# Reshaping an antibody interface on a chorismate mutase domain

The antibody Fv in this study covers a helical surface of a chorismate mutase domain-containing protein, along with the short loop that joins two of its helices. Hydrophobic side chains and exposed backbone lie there among positively charged lysine and arginine residues.

Target sequence: MRLDEIQSKTPVSDITKDIAFDKSLYQKVIKIINKRIKLGDLGAGAAKRSVIKRWKTGDRIAQGYNADLSKINLSISDVLK

Starting Fv: VH: QVQLVQSGAEVKKPGSSVKVSCKASGGTSETDSISWVRQAPGQGLEWMGWIHIYNGNTNYAQKFQGRVIITADESSNTAYMELNSLKSEDTAVYYCAKLIWIDDDDDDDDDLSTETIWGQGTMVTVSS VL: DIVLTQTPLSLPVSLGDQASISCRSSQSLLDDDSLLGLHWYLQKPGQSPKLLIYKISNRASGVPDRFSGSGSGTDFTLKISRVEAEDLGVYFCSQLGYDLEQTFGAGTKLELK

This is the structural model for those sequences.
Amino acid sequence: MRLDEIQSKTPVSDITKDIAFDKSLYQKVIKIINKRIKLGDLGAGAAKRSVIKRWKTGDRIAQGYNADLSKINLSISDVLK
Amino acid sequence: QVQLVQSGAEVKKPGSSVKVSCKASGGTSETDSISWVRQAPGQGLEWMGWIHIYNGNTNYAQKFQGRVIITADESSNTAYMELNSLKSEDTAVYYCAKLIWIDDDDDDDDDLSTETIWGQGTMVTVSS
Amino acid sequence: DIVLTQTPLSLPVSLGDQASISCRSSQSLLDDDSLLGLHWYLQKPGQSPKLLIYKISNRASGVPDRFSGSGSGTDFTLKISRVEAEDLGVYFCSQLGYDLEQTFGAGTKLELK
């Protein structure tokens, strides 16, 4: 098995583990989800609800936010661009 | 000024289909969407579905799933609603409505708001 | 699916009266994003519906300040401080779901006694 085949079959590592999830990043996450809602992307509203709930309960762990975004084919990497 | 102009009244026989058009004028946006809502005589409003004009995404009310087809022609900014296998209980005024997003200039974009603009309605009568 | 229940279905008034119309949702609308808040429409005889109140309490453009909306959770209210003849018609509450699906209440007819 070639190395690139191993990498493609390995779960994508969560690069967000090295990112401090602060209010600035939270606001950017909300902005990109709002854009998806306006474009009629199904599931974007549910993702927004989950993101807001994490923030209100004090969750600052980027992995959870990245998981919410992944449900609408986004990642924190997309927000950081 | 955003305006929605619908096609004229139609009389149909049971088992046939109807296709109603809704042309939007007065501006376009990549977030434009058109909802279809009907109202039987003396009755309330019933949502049928919507379409996002630019990307073609649709969402149909479960009651109409399989009978309604909502399409759009983005070049003419026109949406269409086709209802198949018509029955007498489908007699109604059919409205299109455009969702207009109300943007906040604040850097806090966590709130979304909409207003709506409605077409004049299209009477569809189903009788044998 | 969210069900909206309006009361009363008919509300006879005299001009100048205060009017109050209730809408109750089968699920809470205030635990989430304000997009899921409650909206109010007025349909005058022979006309298309017009948006009156969006997101519980915000008046749409051109709506007089005698109209006010309030509510929380599952219970929402539209109030008209002094009814005028132009206010007569059928009032609908409505909500948008997470995928922009829409639900309407059955309507409340505001009519002269």
């Amino acid at each position: 098995m070639r190395l690139d085949e191993i990498q493609s079959k390995t779960p994508v590592s969560d690069i967000t583990k090295d990112i401090a999830f602060d209010k600035s990043l939270y606001q950017k996450v909300i902005k990109i989800i709002n854009k998806r809602i306006k474009l009629g992307d199904l599931g974007a509203g549910a993702a927004k609800r989950s993101v807001i709930k994490r923030w209100k309960t004090g969750d600052r762990i980027a992995q959870g936010y990245n998981a919410d975004l992944s449900k609408i084919n986004l990642s924190i990497s997309d927000v950081l661009k | 000024q955003v305006q929605l102009v619908q096609s004229g009244a139609e009389v149909k026989k049971p088992g046939s289909s109807v296709k109603v058009s809704c042309k939007a004028s007065g501006g376009t946006s990549e977030t434009d969407s058109i909802s279809w809502v009907r109202q039987a005589p003396g009755q309330g409003l019933e949502w049928m579905g919507w379409i996002h004009i630019y990307n073609g995404n649709t969402n149909y009310a479960q009651k109409f799933q399989g009978r309604v087809i909502i399409t759009a022609d983005e070049s003419s900014n026109t949406a269409y609603m086709e209802l198949n296998s018509l029955k007498s209980e489908d007699t109604a005024v059919y409205y299109c409505a455009k969702l207009i997003w109300i943007d906040d200039d604040d850097d806090d974009d966590d709130d979304l708001s909409t207003e709506t603009i409605w077409g004049q309605g299209t009477m569809v009568t189903v009788s044998s | 699916d969210i069900v909206l229940t309006q009361t009363p279905l008919s509300l006879p008034v005299s001009l100048g009266d205060q009017a109050s119309i209730s809408c109750r949702s089968s699920q809470s609308l205030l635990d989430d994003d304000s997009l899921l808040g409650l909206h109010w429409y007025l349909q005058k005889p022979g006309q298309s519906p017009k948006l009156l109140i969006y997101k519980i309490s915000n008046r749409a453009s051109g709506v007089p300040d005698r109209f006010s909306g309030s509510g929380s959770g599952t219970d929402f209210t539209l109030k008209i401080s002094r009814v005028e003849a132009e206010d007569l018609g059928v009032y609908f509450c409505s909500q948008l779901g997470y995928d922009l699906e829409q639900t309407f209440g059955a309507g409340t007819k505001l009519e002269l006694k």

Numbering is sequential along each chain and follows no antibody scheme. Binder residues are marked VH or VL, and their contact partners belong to the target. All structures and outcomes here are computational predictions, plausible but not measured by experiment.

At the start, VH covers the target's Ile37, Lys38 and Leu39 and the loop through Gly40 and Leu42, while VL reaches toward Gly45 and Arg49. Each mutant is made from, and compared with, the parent sequence, meaning the best design so far.

## 1. VH Trp101, Asp109 and Asp110

The first mutant changes VH tryptophan 101 to isoleucine, aspartate 109 to phenylalanine and aspartate 110 to valine, all in CDR-H3. The tryptophan rests on Ile37 and Lys38, VH Asp109 grazes Lys31 and Asn34, and VH Asp110 meets Ile30 while its backbone hydrogen-bonds to Lys48.

The mutant ranks worse and is dropped. No reliable pose emerges, so the loss cannot be traced to any one contact.

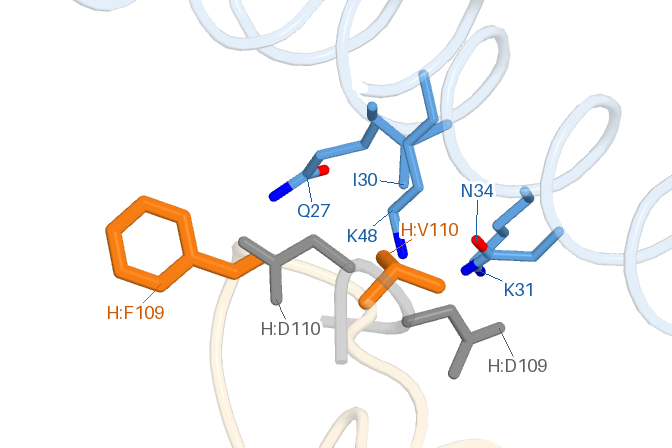
VH aspartate 110 to valine and aspartate 109 to phenylalanine, with old side chains gray, new ones orange, and target residues including Ile30, Lys31 and Lys48 blue. In every panel, a dashed line is a polar contact in that particular model; the text counts only contacts that most of the models share.

## 2. VH Asn57 and Asp103, VL Leu35

Here VH asparagine 57 to aspartate accompanies VH aspartate 103 to tryptophan and VL leucine 35 to tyrosine. The original residues respectively hydrogen-bond to the Gly40 backbone, form a salt bridge with Lys38 and brush Ile37.

This combination is expected to be a much weaker binder and is discarded. Its placement is uncertain. Losing the charge pair with Lys38 may contribute, but that substitution is not tested alone.

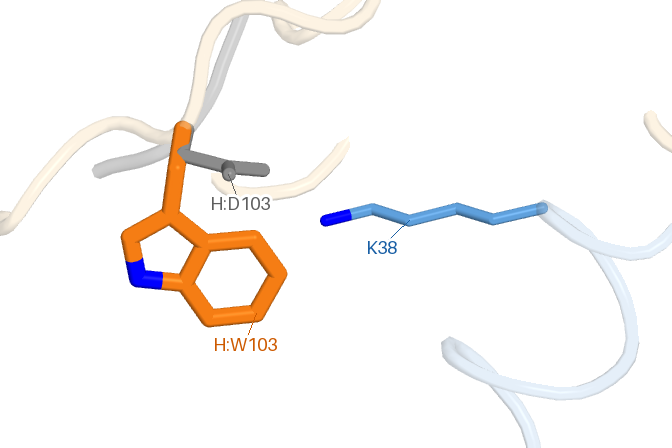
VH aspartate 103 to tryptophan beside target Lys38, with the mutant overlaid on the parent pose.

## 3. VH Thr31

VH threonine 31 to serine removes a methyl group from a CDR-H1 residue lying against Lys38.

The ranking hardly moves, so threonine stays. Serine only skims Lys38, suggesting that close packing here contributes little.

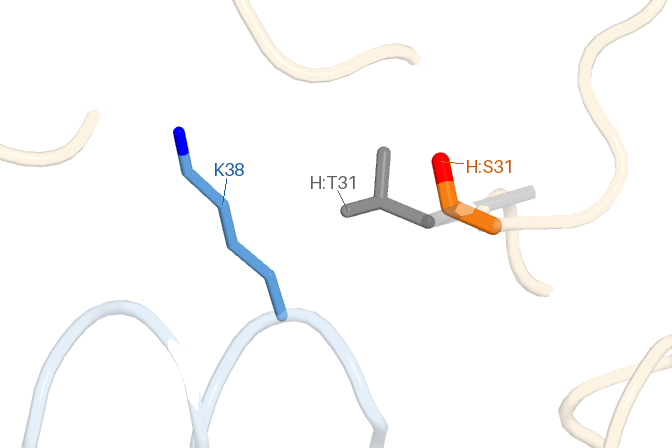
VH threonine 31 to serine beside target Lys38.

## 4. VL Asp32

VL aspartate 32 to tyrosine replaces a CDR-L1 residue that forms a salt bridge with Arg49.

The mutant scores about level with the parent sequence, which is retained. Tyrosine scarcely reaches Arg49, and packing is lost between VH Trp50 and Gly40 and between VL Asp99 and Leu42. The salt bridge seems dispensable, perhaps because water competes for surface charges.

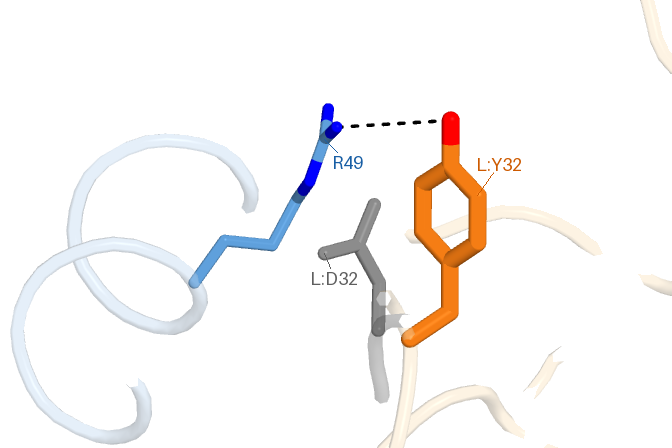
VL aspartate 32 to tyrosine beside target Arg49.

## 5. VH Leu112

VH leucine 112 to phenylalanine enlarges a CDR-H3 side chain that sits against Asn34 and Ile37.

Predicted binding is essentially unchanged, and leucine stays. The pose shifts, with phenylalanine keeping Asn34 but losing Ile37. Elsewhere, contacts such as VH Glu30 with Leu39 appear, while others, such as VH Trp50 with Gly40, disappear. The gains and losses may cancel.

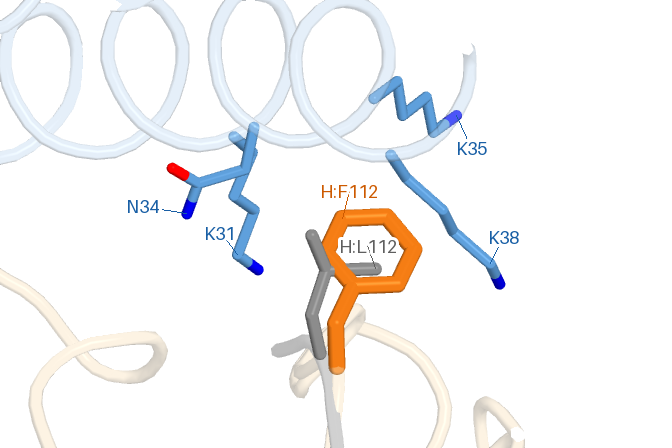
VH leucine 112 to phenylalanine near target Asn34 and Lys38, with the old binder overlaid on the new pose.

## 6. VL Leu100

VL leucine 100 to phenylalanine alters a CDR-L3 residue with no consistent target contact.

The substitution is predicted to boost binding and enters the parent sequence. The ring just reaches Ile37, and VH Asn57 now leans on Leu42. A larger hydrophobic group probably fills space that leucine leaves open.

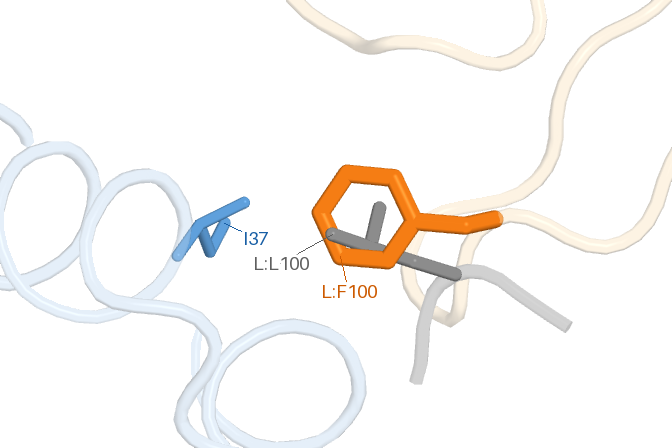
VL leucine 100 to phenylalanine beside target Ile37.

## 7. VL Tyr98

In the same loop, VL tyrosine 98 to leucine replaces a ring lying against Gly45, Lys48 and Arg49.

This mutant ranks better and is carried forward. Leucine touches the same residues, so the contacts do not explain the gain. A smaller aliphatic group may simply fit this helix face more comfortably.

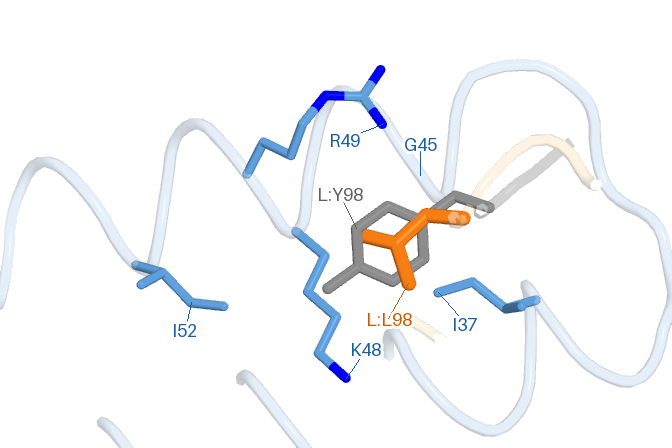
VL tyrosine 98 to leucine near target Gly45, Lys48 and Arg49.

## 8. VH Asp111 and Thr114, VL Asp99

This mutant combines VH aspartate 111 to glycine, VH threonine 114 to alanine and VL aspartate 99 to tyrosine. VH Asp111 grazes Asn34, VH Thr114 has no lasting contact, and VL Asp99 lightly touches Gly45, Ala46 and Arg49.

Together they are predicted to stabilize the complex, and all three join the parent sequence. Tyrosine settles against Leu42, glycine brushes Asn34 and Lys48, and alanine has no regular partner. VH Asp110 also gains a hydrogen bond to Tyr26. Covering Leu42 and letting CDR-H3 flex are both plausible benefits, but their shares cannot be separated.

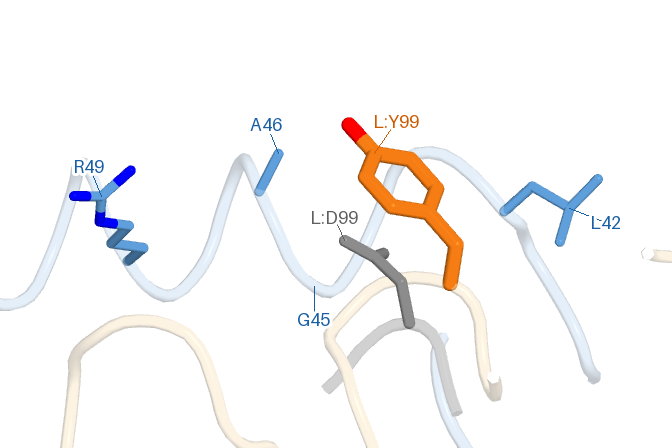
VL aspartate 99 to tyrosine near target Leu42, Gly45, Ala46 and Arg49.

## 9. VH His52

VH histidine 52 to glutamine changes a CDR-H2 residue that hydrogen-bonds to the backbones of Lys38 and Leu39 and rests on Leu39 and Gly40.

The two sequences rank about equally, so histidine remains. Glutamine loses the bond to Lys38 but preserves the rest, apparently enough to do the same job.

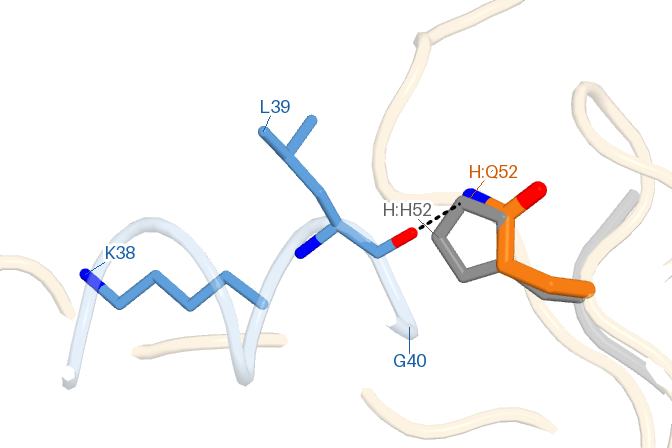
VH histidine 52 to glutamine beside target Lys38, Leu39 and Gly40.

## 10. VH Asn57, Gly111 and Leu112

The substitutions are VH asparagine 57 to serine, glycine 111 to lysine and leucine 112 to valine. Asparagine bonds to the Gly40 backbone and touches Leu42, glycine skims Asn34 and Lys48, and leucine nestles among Asn34, Ile37 and Lys38.

The mutant scores below the parent sequence and is set aside. Serine keeps only Leu42, valine keeps only Asn34, and lysine grazes Lys48. Although VL Asp31 gains packing against Lys56, the lost hydrogen bond and nonpolar contacts probably outweigh it.

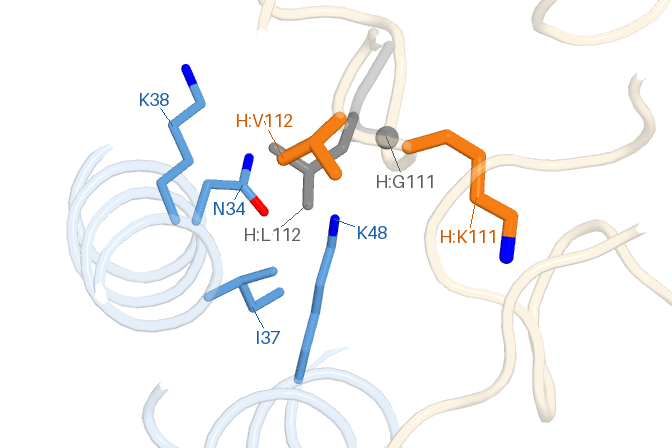
VH leucine 112 to valine and glycine 111 to lysine near target Asn34, Ile37, Lys38 and Lys48.

## 11. VH Leu112

VH leucine 112 to alanine trims the side chain touching Asn34, Ile37 and Lys38 to a methyl group.

This is predicted to destabilize the complex greatly, and leucine is kept. Alanine reaches only Asn34, and VH Asp110 loses its hydrogen bonds to Tyr26 and Lys48, though VL Tyr99 picks up Gly45. Since phenylalanine is tolerated in mutant 5, hydrophobic bulk here likely braces CDR-H3 against the helix.

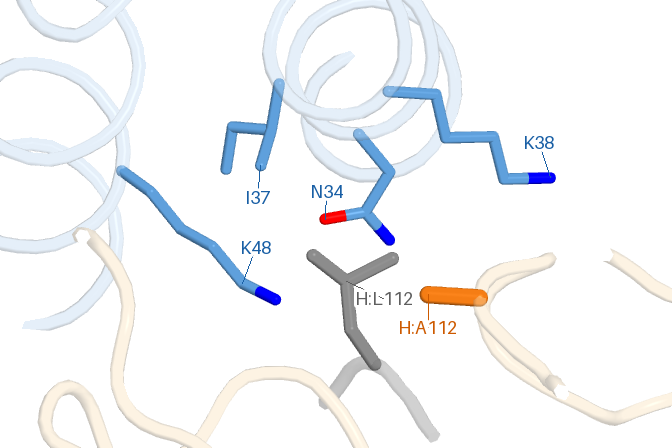
VH leucine 112 to alanine near target Asn34, Ile37, Lys38 and Lys48.

## 12. VH Asn57 and Leu112, VL Tyr99

VH asparagine 57 to aspartate comes with VH leucine 112 to valine and VL tyrosine 99 to aspartate. Asparagine bonds to the Gly40 backbone and shares Leu42 with tyrosine, while leucine meets Asn34, Ile37 and Lys38.

The combination ranks far worse and is not adopted. The Gly40 bond disappears, valine misses Ile37, and VL Asp99 hardly reaches Leu42. VH His52 also loses its bond to Lys38, and VH Asp110 its bonds to Tyr26 and Lys48. The damage is probably cumulative.

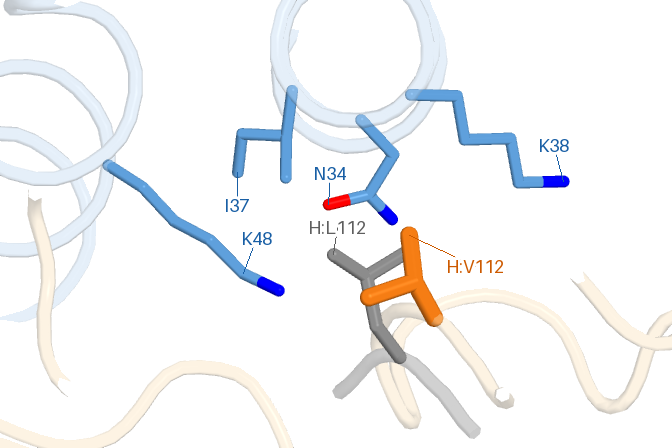
VH leucine 112 to valine near target Asn34, Ile37, Lys38 and Lys48.

## 13. VL Asp32

VL aspartate 32 to glutamate lengthens the acidic side chain paired with Arg49.

No clear change in binding is predicted, so aspartate stays. Glutamate lies along Arg49 and forms its salt bridge with Lys56 instead, seemingly an even trade at a tolerant position.

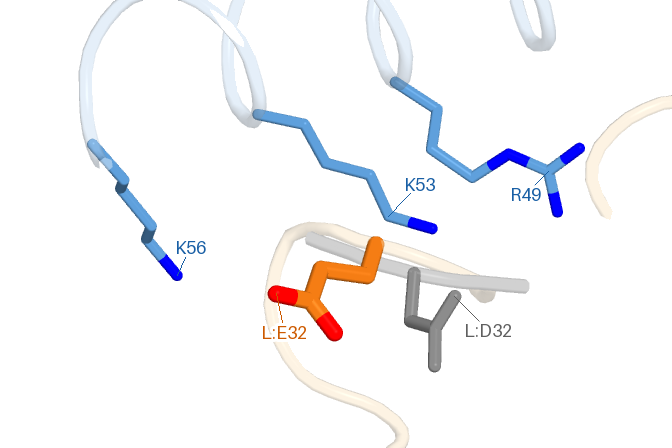
VL aspartate 32 to glutamate near target Arg49, Lys53 and Lys56.

## 14. VL Phe100

VL phenylalanine 100 to leucine restores the starting residue where the ring now presses against Ile37 and Leu42.

The mutant scores far below the parent sequence, which keeps phenylalanine. Leucine makes only glancing contact with Ile37 and none with Leu42. This isolated substitution supports the idea that the ring bridges the two hydrophobic side chains.

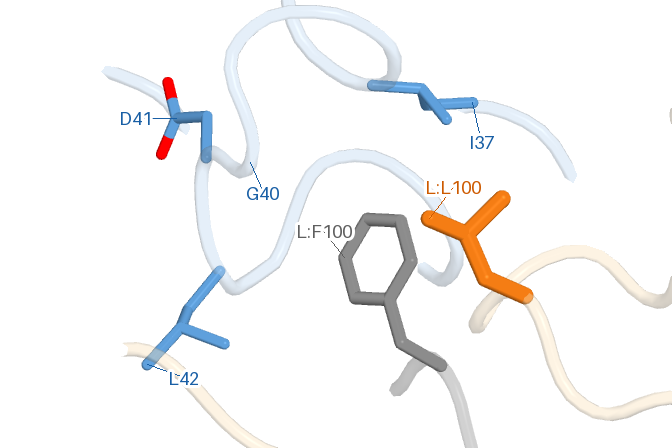
VL phenylalanine 100 to leucine near target Ile37 and Leu42.

## 15. VH Asn55

VH asparagine 55 to tyrosine replaces a CDR-H2 amide that hydrogen-bonds to the Leu39 backbone.

The substitution is predicted to diminish binding and is dropped. Tyrosine rests on Leu39 without that bond, and VH Asp110 loses its bonds to Tyr26 and Lys48. Packing appears to be a poor replacement for satisfying a polar backbone group.

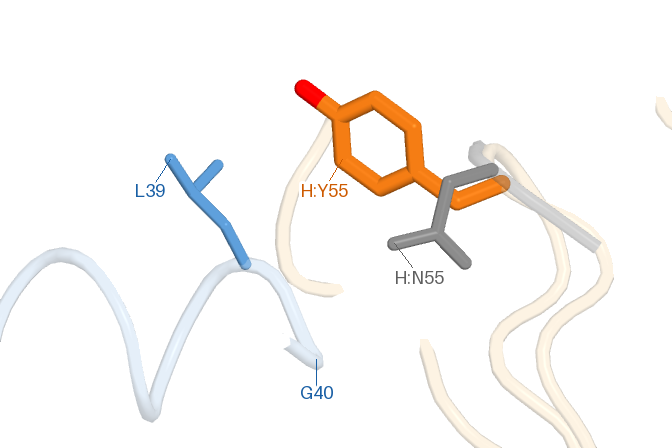
VH asparagine 55 to tyrosine beside target Leu39 and Gly40.

## 16. VL Tyr99

VL tyrosine 99 to tryptophan enlarges the aromatic group lying on Leu42.

This mutant is expected to be a weaker binder, so tyrosine remains. Tryptophan keeps Leu42, bonds to its backbone and extends over Gly45, Ala46 and Arg49, while VH His52 gains a bond to the Gly40 backbone. These added contacts leave the decline unexplained.

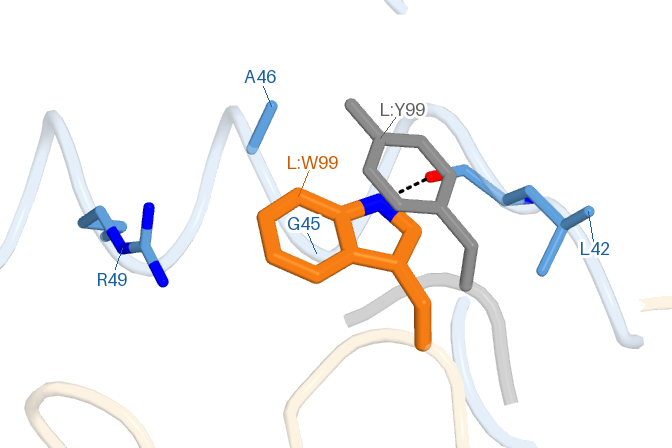
VL tyrosine 99 to tryptophan near target Leu42, Gly45, Ala46 and Arg49.

## 17. VH Asn55, VL Asp31 and Phe100

This mutant carries VH asparagine 55 to tryptophan, VL aspartate 31 to asparagine and VL phenylalanine 100 to arginine. VH Asn55 bonds to the Leu39 backbone, VL Asp31 touches Ile52 and forms a salt bridge with Lys56, and VL Phe100 spans Ile37 and Leu42.

It ranks far worse and is discarded. The model cannot place it with confidence. A positive charge at the hydrophobic patch could be costly, but so could either of the other substitutions.

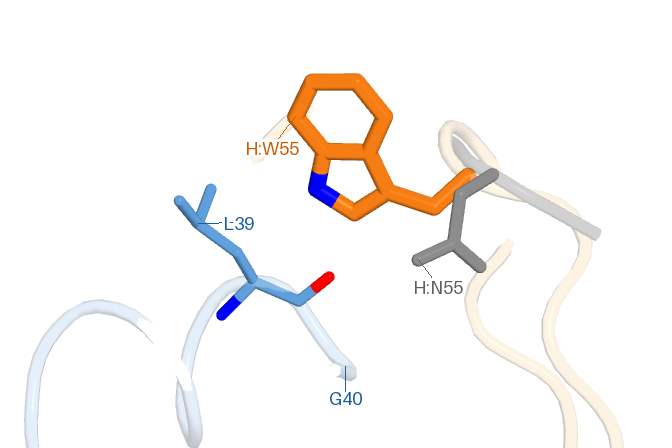
VH asparagine 55 to tryptophan near target Leu39 and Gly40, with the mutant overlaid on the parent pose.

## The resulting design and what the target favors

Mutant 8 is the best design overall and is expected to be a much stronger binder than the starting Fv. Its new residues are VH Gly111 and Ala114 and VL Leu98, Tyr99 and Phe100, and its interface is modelled with confidence.

Final Fv: VH: QVQLVQSGAEVKKPGSSVKVSCKASGGTSETDSISWVRQAPGQGLEWMGWIHIYNGNTNYAQKFQGRVIITADESSNTAYMELNSLKSEDTAVYYCAKLIWIDDDDDDDDGLSAETIWGQGTMVTVSS VL: DIVLTQTPLSLPVSLGDQASISCRSSQSLLDDDSLLGLHWYLQKPGQSPKLLIYKISNRASGVPDRFSGSGSGTDFTLKISRVEAEDLGVYFCSQLGLYFEQTFGAGTKLELK

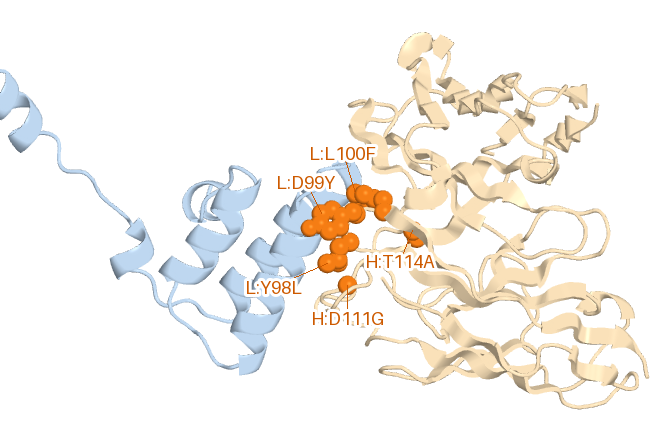
The final complex, with the target pale blue, the binder pale orange and side chains that differ from the start as orange spheres.

The predictions favor hydrophobic cover for the target's Ile37 and Leu42. The clearest evidence is for phenylalanine at VL 100 and a bulky nonpolar residue such as leucine at VH 112. Leucine is preferred to tyrosine at VL 98, and tyrosine to tryptophan at VL 99.

Along the target backbone from Lys38 to Gly40, the predictions favor neutral hydrogen-bonding groups: histidine or glutamine at VH 52, asparagine at VH 55 and, less certainly, asparagine at VH 57. The bonds from VH Asp110 to Tyr26 and Lys48 also seem worth preserving, since they vanish in several lower-ranked mutants. Acidic CDR-L1 residues complement Arg49 and Lys56, although VL 32 tolerates change.

The model disfavors shrinking VH Leu112 or VL Phe100 and putting an aromatic ring at VH 55. It also cautions against choosing a larger side chain merely because it touches more of the target.